A nanobody against Cas2, swap by swap

The target is the bacterial CRISPR-associated endoribonuclease Cas2: MFVLVCFDIVDDKDRRQAVKIIEDYGYRVQKSVFECSGISEEQYLKMKTRLEGCIDNIFDTVRYYRMCKNCIQKMEYSGIGNPPLIKAFRIV

The starting binder is a nanobody: QVQLQESGGGLVQAGGSLRLSCAASGNTFNLDAMGWYRQAPGKEREFVAGIIDGITSYADSVKGRFTISRDNAKNTVYLQMNSLKPEDTAVYYCAAKDSVTGDMYWGQGTQVTVSS

A model of the two together, with the target as the first chain:
Amino acid sequence: MFVLVCFDIVDDKDRRQAVKIIEDYGYRVQKSVFECSGISEEQYLKMKTRLEGCIDNIFDTVRYYRMCKNCIQKMEYSGIGNPPLIKAFRIV
Amino acid sequence: QVQLQESGGGLVQAGGSLRLSCAASGNTFNLDAMGWYRQAPGKEREFVAGIIDGITSYADSVKGRFTISRDNAKNTVYLQMNSLKPEDTAVYYCAAKDSVTGDMYWGQGTQVTVSS
């Protein structure tokens, strides 16, 4: 499956730990945005459990967008510099 | 356009108690989450306690000793700190989050010093 993970985490220590966790499953594409491609349901649930263990539930949030293959194939990029990581484009 | 004013900090002996207050003023309509962070000298800021819609959360280091509460009519959040330890010595910052914009607001901080 493909999951887009976005977070808003207040504490720097917690944010660094969240990045370490998510990078076991995907790639950072923006400051707080990660693309997790080719992961199983079991890997997805494990990632969620690990993230829930490292944030406070009052000020911190994590969003998980499970995306269909057709939606990923339509992904577009705008900006100056290099496009997103090649693994993200190879899925689309 | 949101201002947070802390009060109640000071010097206290280990095992003692303090009560912090934080009053929010300005455009407070969407301030759903309020709480407390702290920063000891040479350390990173850390979460202490928070409250949203009556639901409370605490850092493990303060559970059972600290109690957060909120008076919605006064837009004021309180932190009751009991059984204080020297490790609790820090500047305590009030925090609030706007539920619509996601903006974080911070007070200027109040010093809590726990002597052994």
């Amino acid at each position: 499956m493909f999951v887009l993970v976005c977070f808003d985490i207040v504490d720097d220590k917690d944010r660094r730990q969240a990045v370490k966790i998510i990078e076991d499953y995907g790639y950072r594409v923006q400051k707080s945005v990660f693309e997790c491609s080719g992961i199983s349901e079991e890997q997805y649930l494990k990632m969620k459990t690990r993230l829930e263990g490292c944030i406070d539930n009052i000020f911190d949030t994590v969003r998980y967008y499970r995306m269909c293959k057709n939606c990923i194939q339509k992904m577009e990029y705008s900006g100056i510099g290099n496009p997103p990581l090649i693994k993200a484009f190879r899925i689309v | 356009q949101v201002q947070l004013q802390e009060s109640g900090g000071g010097l206290v002996q280990a095992g003692g108690s303090l009560r912090l207050s934080c009053a929010a003023s300005g455009n407070t309509f969407n301030l759903d989450a309020m709480g407390w962070y702290r920063q000891a000298p040479g350390k990173e800021r850390e979460f202490v306690a928070g409250i949203i819609d009556g639901i409370t959360s605490y850092a493990d280091s303060v559970k059972g000793r600290f109690t957060i509460s909120r008076d919605n009519a006064k837009n004021t959040v309180y932190l009751q700190m009991n059984s204080l330890k020297p490790e609790d010595t820090a500047v305590y910052y009030c925090a609030a989050k706007d539920s619509v914009t996601g903006d974080m607001y911070w007070g200027q901080g109040t010093q809590v010093t726990v002597s052994s």

Both chains are numbered sequentially, without an antibody numbering scheme. The site comprises the target's loop residues Val10, Asp11 and Asp56 to Phe59, with Asp8 on a strand and Arg16 on a helix. The binder meets it with all three CDR loops and with framework residues Tyr37, Glu44, Phe47 and Trp106. Every structure and outcome here is a computer prediction, untested by experiment.

Each mutant carries two swaps in the binder and is compared with the baseline, the best design so far.

Q: Binder Thr56 in CDR2 and Ser99 in CDR3 make no steady contact with the target. What do T56I and S99A do?

A: Predicted binding is essentially unchanged, so the baseline stays. Neither new side chain finds a steady contact, and the lost hydroxyls seem to matter little.

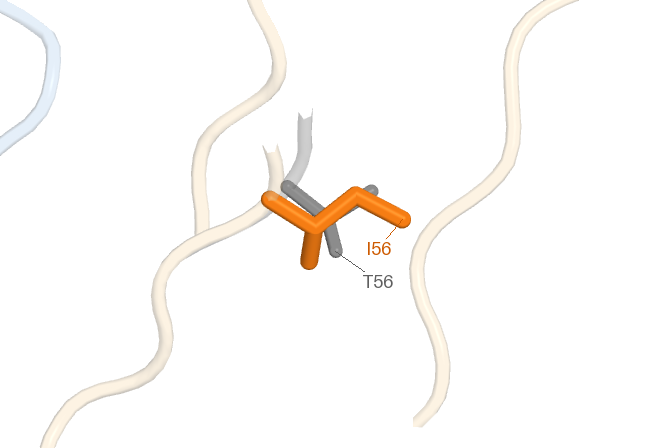
T56I has no target residue close enough to draw; close-ups show old side chains in gray, new ones in orange and target residues in blue. Here and below, any dashes link polar atoms that lie close in one sampled model; the text follows the consensus of the predictions, so the two can differ.

Q: Binder Gly35 in CDR1 grazes target Phe59, and Ile51 in CDR2 grazes target Ile58. What follows from G35M with I51M?

A: Predicted binding is greatly reduced, and no reliable pose emerges. Methionine may need room that glycine leaves free, though either swap could be responsible.

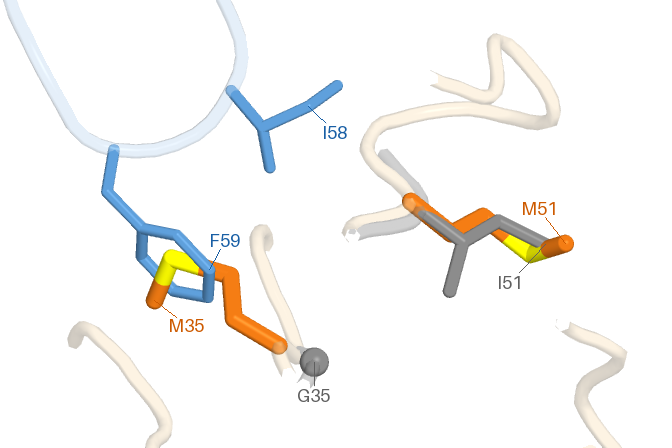
G35M and I51M, overlaid on the baseline pose, with target Ile58 and Phe59.

Q: Binder Ser57 in CDR2 hydrogen-bonds to target Asn57 and rests on Ile58. What if S57R joins G35Y, at the glycine beside target Phe59?

A: This mutant shows greatly reduced predicted binding and cannot be placed with confidence. Both swaps add considerable bulk, which could crowd the target's loop.

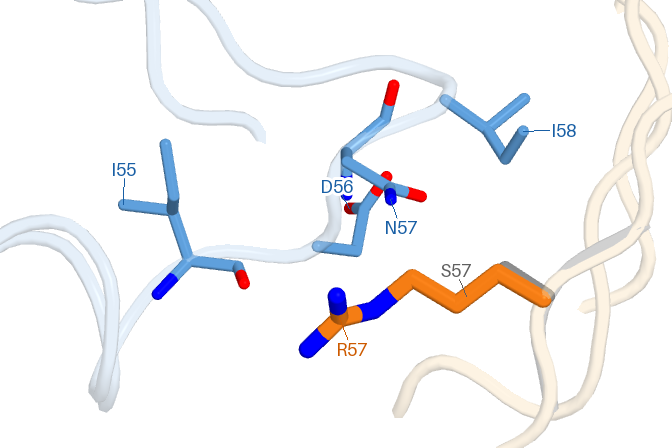
S57R, overlaid on the baseline pose, with target Asp56, Asn57 and Ile58.

Q: In CDR3, binder Ala96 brushes target Phe59. Binder Lys97 forms a salt bridge with target Asp8, hydrogen-bonds to the Phe59 backbone and packs against that residue. How do A96W and K97V fare?

A: Predicted binding is sharply reduced, with no dependable pose. Valine can supply neither of lysine's polar bonds, a plausible cause, although the large tryptophan may contribute.

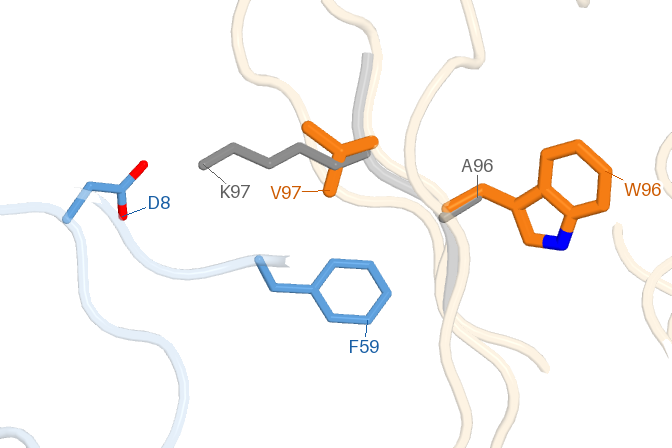
K97V and A96W, overlaid on the baseline pose, with target Asp8 and Phe59.

Q: Binder Gly50 in CDR2 lightly touches target Ile58 and Phe59, while Met104 in CDR3 lies against target Val10 and Phe59. What comes of G50M and M104T?

A: The result is much reduced predicted binding and an uncertain pose. Bulk at 50 may obstruct the target's loop, and the shorter, polar threonine may cover the hydrophobic patch less well.

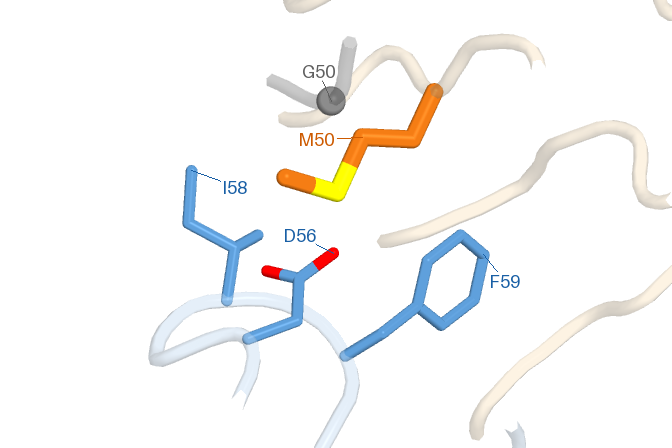
G50M with target Asp56, Ile58 and Phe59.

Q: Binder Ala96 only skims target Phe59, and Gly102 in CDR3 has no steady partner. What about A96L with G102F?

A: Predicted binding is about unchanged, and the swaps are not kept. Leu96 still only skims Phe59, and Phe102 finds no lasting contact. Binder Arg45 gains a hydrogen bond to the backbone of target Val10, without evident benefit. Both swapped positions appear to have spare room.

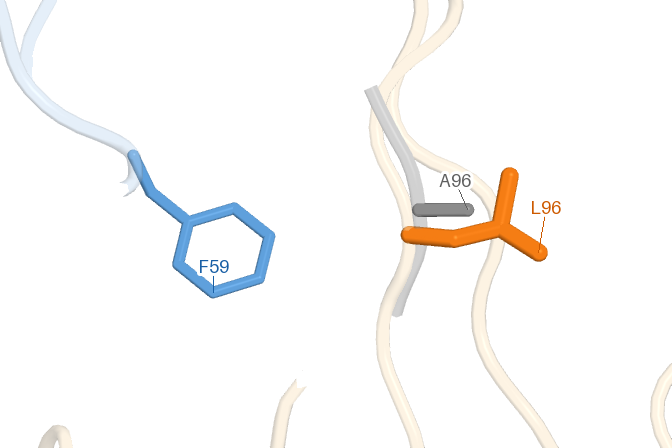
A96L with target Phe59.

Q: Binder Ala33 in CDR1 packs against target Phe59, and binder Ile51 just reaches target Ile58. What is the effect of A33G and I51R?

A: Predicted binding is reduced, and the pose is unreliable. Glycine removes a methyl group from beside Phe59, while arginine puts a charge where a hydrophobic residue may support CDR2. Either could hurt.

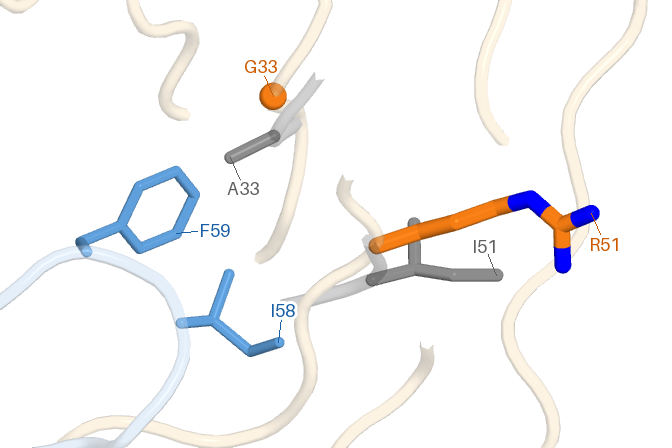
A33G and I51R with target Ile58 and Phe59.

Q: Binder Gly35 and Ile51 lie at the fringe of target Phe59 and Ile58, respectively. How does G35R with I51L turn out?

A: Predicted binding is strongly reduced, without a credible pose. Leucine is a mild change, so suspicion falls on arginine. Methionine, tyrosine and arginine at 35 all accompany large losses, suggesting limited space, though none is tested alone.

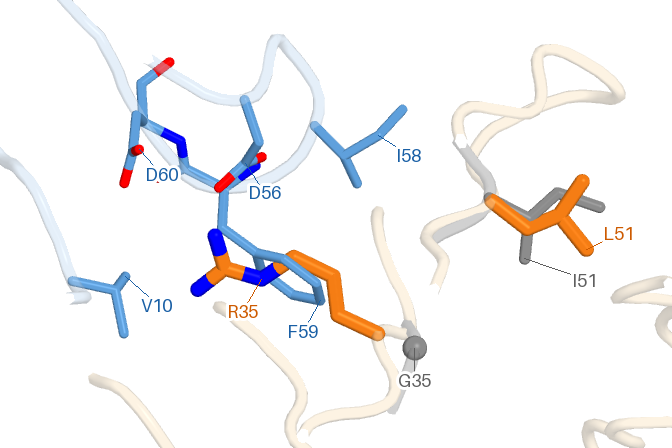
G35R and I51L, overlaid on the baseline pose, with target Val10, Asp56, Ile58 and Phe59.

Q: In CDR2, binder Asp53 has no steady contact, while Ser57 bonds to target Asn57 and leans on Ile58. What do D53E and S57D bring?

A: Predicted binding is improved, and this mutant becomes the baseline. Binder Asp57 keeps the serine's contacts, adds a hydrogen bond to the backbone of target Asn57 and packs against that residue. This closer fit may outweigh the like charge of nearby target Asp56. Glu53 has no steady partner, so S57D is the likelier source of the gain, but the swaps are not separated.

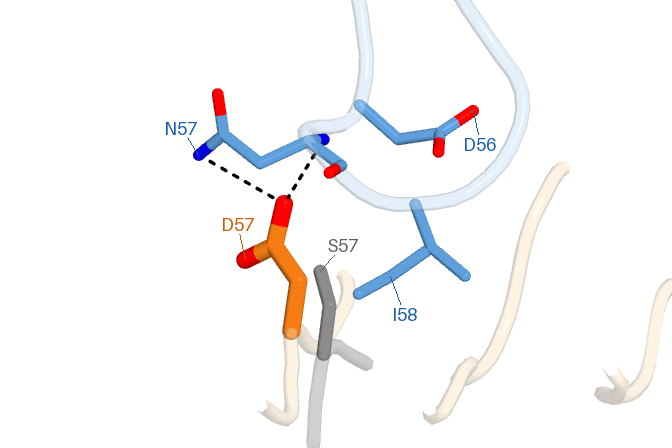
S57D with target Asp56, Asn57 and Ile58.

Q: Binder Gly50 grazes target Ile58 and Phe59, and Ala95 in CDR3 sits against Phe59. Where do G50N and A95Y lead?

A: They lead to greatly reduced predicted binding and no trustworthy pose. Both enlarge small residues beside target Phe59, perhaps filling space its ring needs.

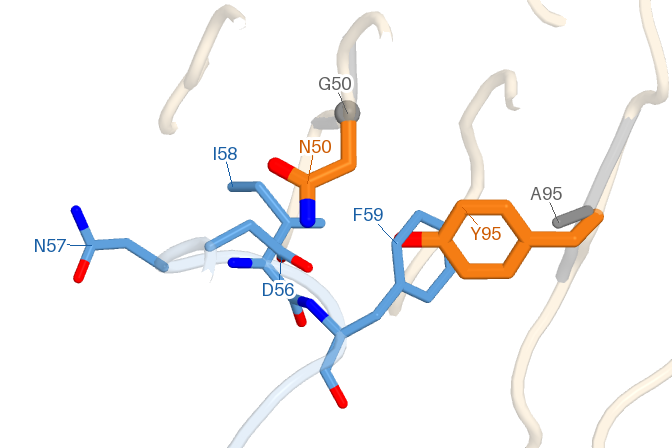
A95Y and G50N, overlaid on the baseline pose, with target Asp56 to Phe59.

Q: Binder Gly50 borders target Ile58 and Phe59, and binder Lys97 links target Asp8 and Phe59. What happens with G50Y and K97N?

A: Predicted binding is heavily reduced, and the pose is left in doubt. Tyrosine may crowd the loop, while asparagine is uncharged and probably too short to replace lysine at Asp8.

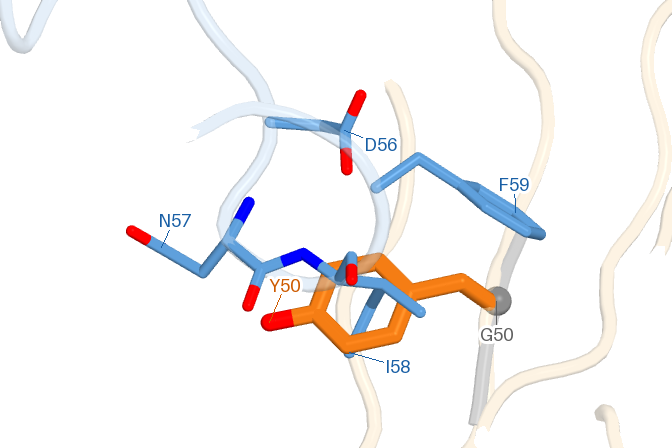
G50Y, overlaid on the baseline pose, with target Asp56 to Phe59.

Q: Binder Asp57 bonds to target Asn57 and sits near Asp56 and Ile58, while binder Lys97 bonds to target Asp8 and the Phe59 backbone. What do D57Q and K97R change?

A: Predicted binding is greatly reduced. Gln57 packs along target Asp56 to Ile58 and keeps the bond to the Asn57 backbone, but loses the one to its side chain. Arg97 still packs on target Phe59, but bonds to the Ile58 backbone instead and makes no bridge to Asp8. Side-chain geometry seems to matter here as well as charge.

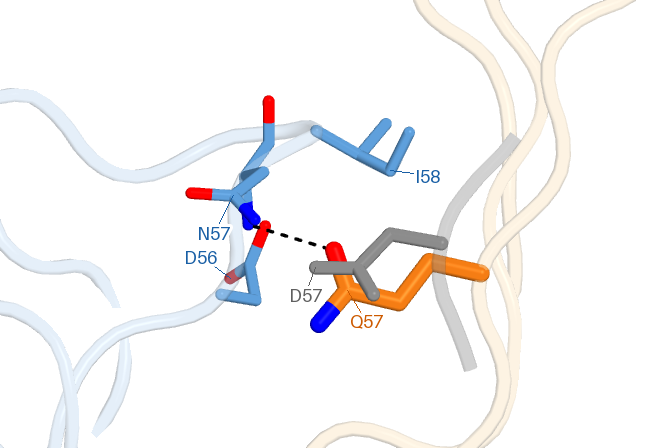
D57Q with target Asp56, Asn57 and Ile58.

Q: Binder Gly54 in CDR2 and Gly102 in CDR3 both lack steady target contacts. How does a mutant with G54T and G102L compare?

A: Its predicted binding is improved, making it the new baseline, with D53E and S57D retained. Neither new residue touches the target steadily, and binder Ile52 loses its packing on target Ile58, so the contacts do not explain the gain. Replacing glycines might stiffen the loops, but that is conjecture.

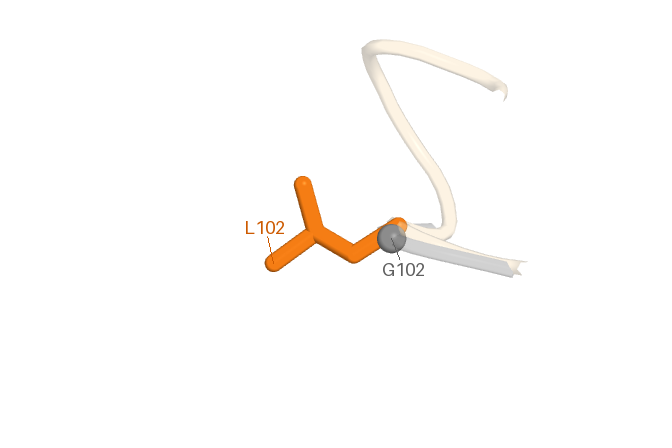
G102L, with no target residue close enough to draw.

Q: Binder Asp57 holds target Asn57 by side chain and backbone, and binder Lys97 pairs with target Asp8 beside Phe59. What results from D57E and K97Y?

A: Predicted binding is much reduced, and no convincing pose appears. Glutamate keeps the charge but may overreach, and tyrosine cannot form the salt bridge.

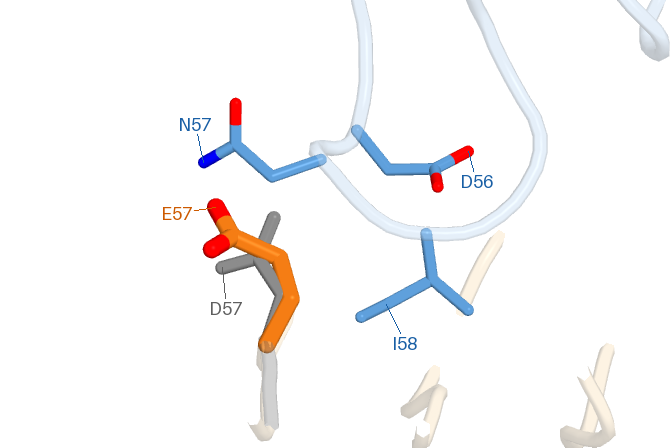
D57E, overlaid on the baseline pose, with target Asp56, Asn57 and Ile58.

Q: Binder Ile52 in CDR2 now only brushes target Ile58, and binder Ala95 rests on target Phe59. What do I52T and A95K do?

A: Predicted binding is sharply reduced despite added contacts. Lys95 packs on target Val10 and Phe59, binder Thr52, Phe47 and Ile55 pack on target Ile58, and Ile55 also meets target Asn57. However, binder Lys97 loses its bonds to target Asp8 and the Phe59 backbone, and binder Met104 no longer packs on Phe59. A long, charged residue in this hydrophobic spot probably displaces more valuable interactions.

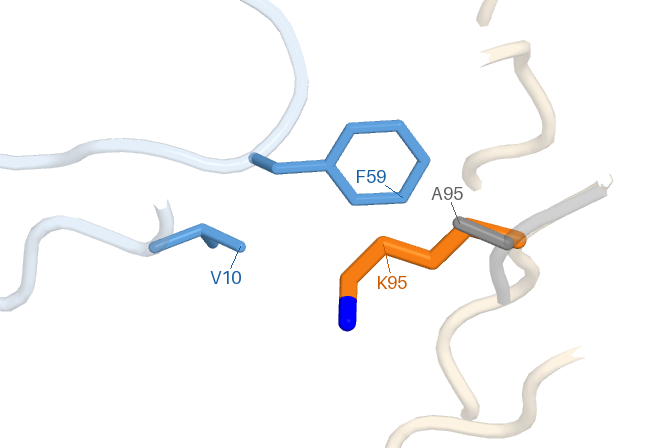
A95K with target Val10 and Phe59.

Q: Binder Gly50 skims target Ile58 and Phe59, and binder Thr56 now just touches Ile58. What about G50L with T56Q?

A: This pair leaves predicted binding greatly reduced and the pose unresolved. Position 56 tolerates isoleucine in an earlier mutant, whereas every replacement of Gly50 accompanies a large loss, so leucine is the likelier cause.

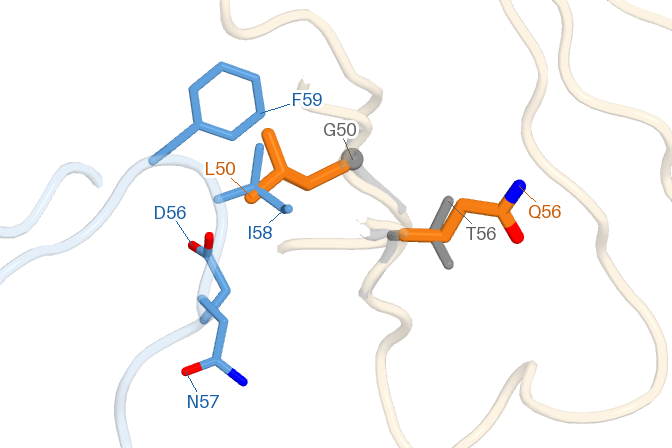
G50L and T56Q, overlaid on the baseline pose, with target Asp56 to Phe59.

Q: Binder Ile51 grazes target Ile58, while binder Asp57 bonds to target Asn57 and packs on Ile58. How do I51A and D57F fare?

A: Predicted binding is strongly reduced. Ala51 still grazes Ile58, Phe57 lies against target Asp56 and Ile58, and binder Tyr37 gains a hydrogen bond to Asp56. The bonds to target Asn57 are gone, which may explain the loss, though alanine could also loosen CDR2.

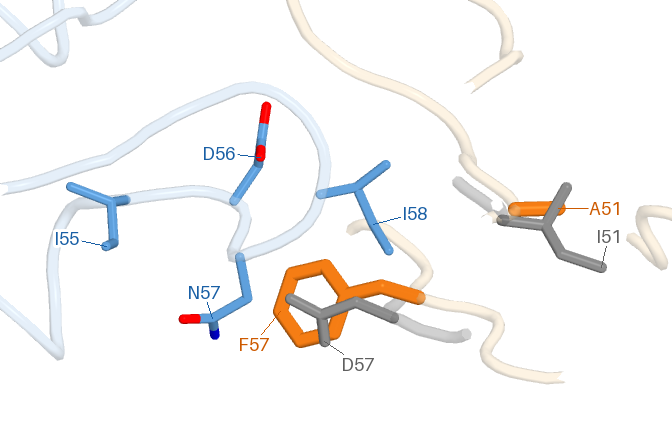
D57F and I51A with target Ile55 to Ile58.

The best design overall carries D53E, G54T, S57D and G102L: QVQLQESGGGLVQAGGSLRLSCAASGNTFNLDAMGWYRQAPGKEREFVAGIIETITDYADSVKGRFTISRDNAKNTVYLQMNSLKPEDTAVYYCAAKDSVTLDMYWGQGTQVTVSS

Its predicted binding is greatly improved over the start, with moderate confidence in the modelled interface.

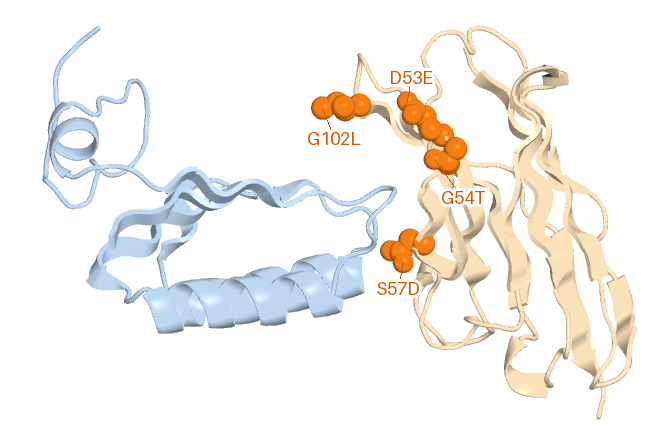
The whole final complex, with the target pale blue, the binder pale orange and side chains that differ from the start as orange spheres.

The predictions favor a close hydrophobic fit around target Phe59 and Val10. Binder Tyr37 and Met104 pack on both, Trp106 covers Val10, and Ala33, Phe47 and Ala95 surround Phe59. Binder positions 35, 50 and 95 appear to need small residues, glycine at the first two and alanine at the third.

Around this patch, the predictions favor well-placed polar groups. Binder Lys97 reaches target Asp8 and the Phe59 backbone, and a short hydrogen-bonding side chain at binder 57, preferably aspartate, suits target Asn57. In the framework, Glu44 and Arg45 form salt bridges with target Arg16 and Asp11, respectively, and Phe47 makes a backbone hydrogen bond to Asp11.

Since all swaps come in pairs, these preferences are inferences. They argue against adding bulk at binder 35, 50 or 95, lengthening residue 57, or replacing Lys97, even with arginine. Changing Ile51 also warrants caution, while binder positions 53, 54, 99 and 102, which lack steady contacts, offer more freedom.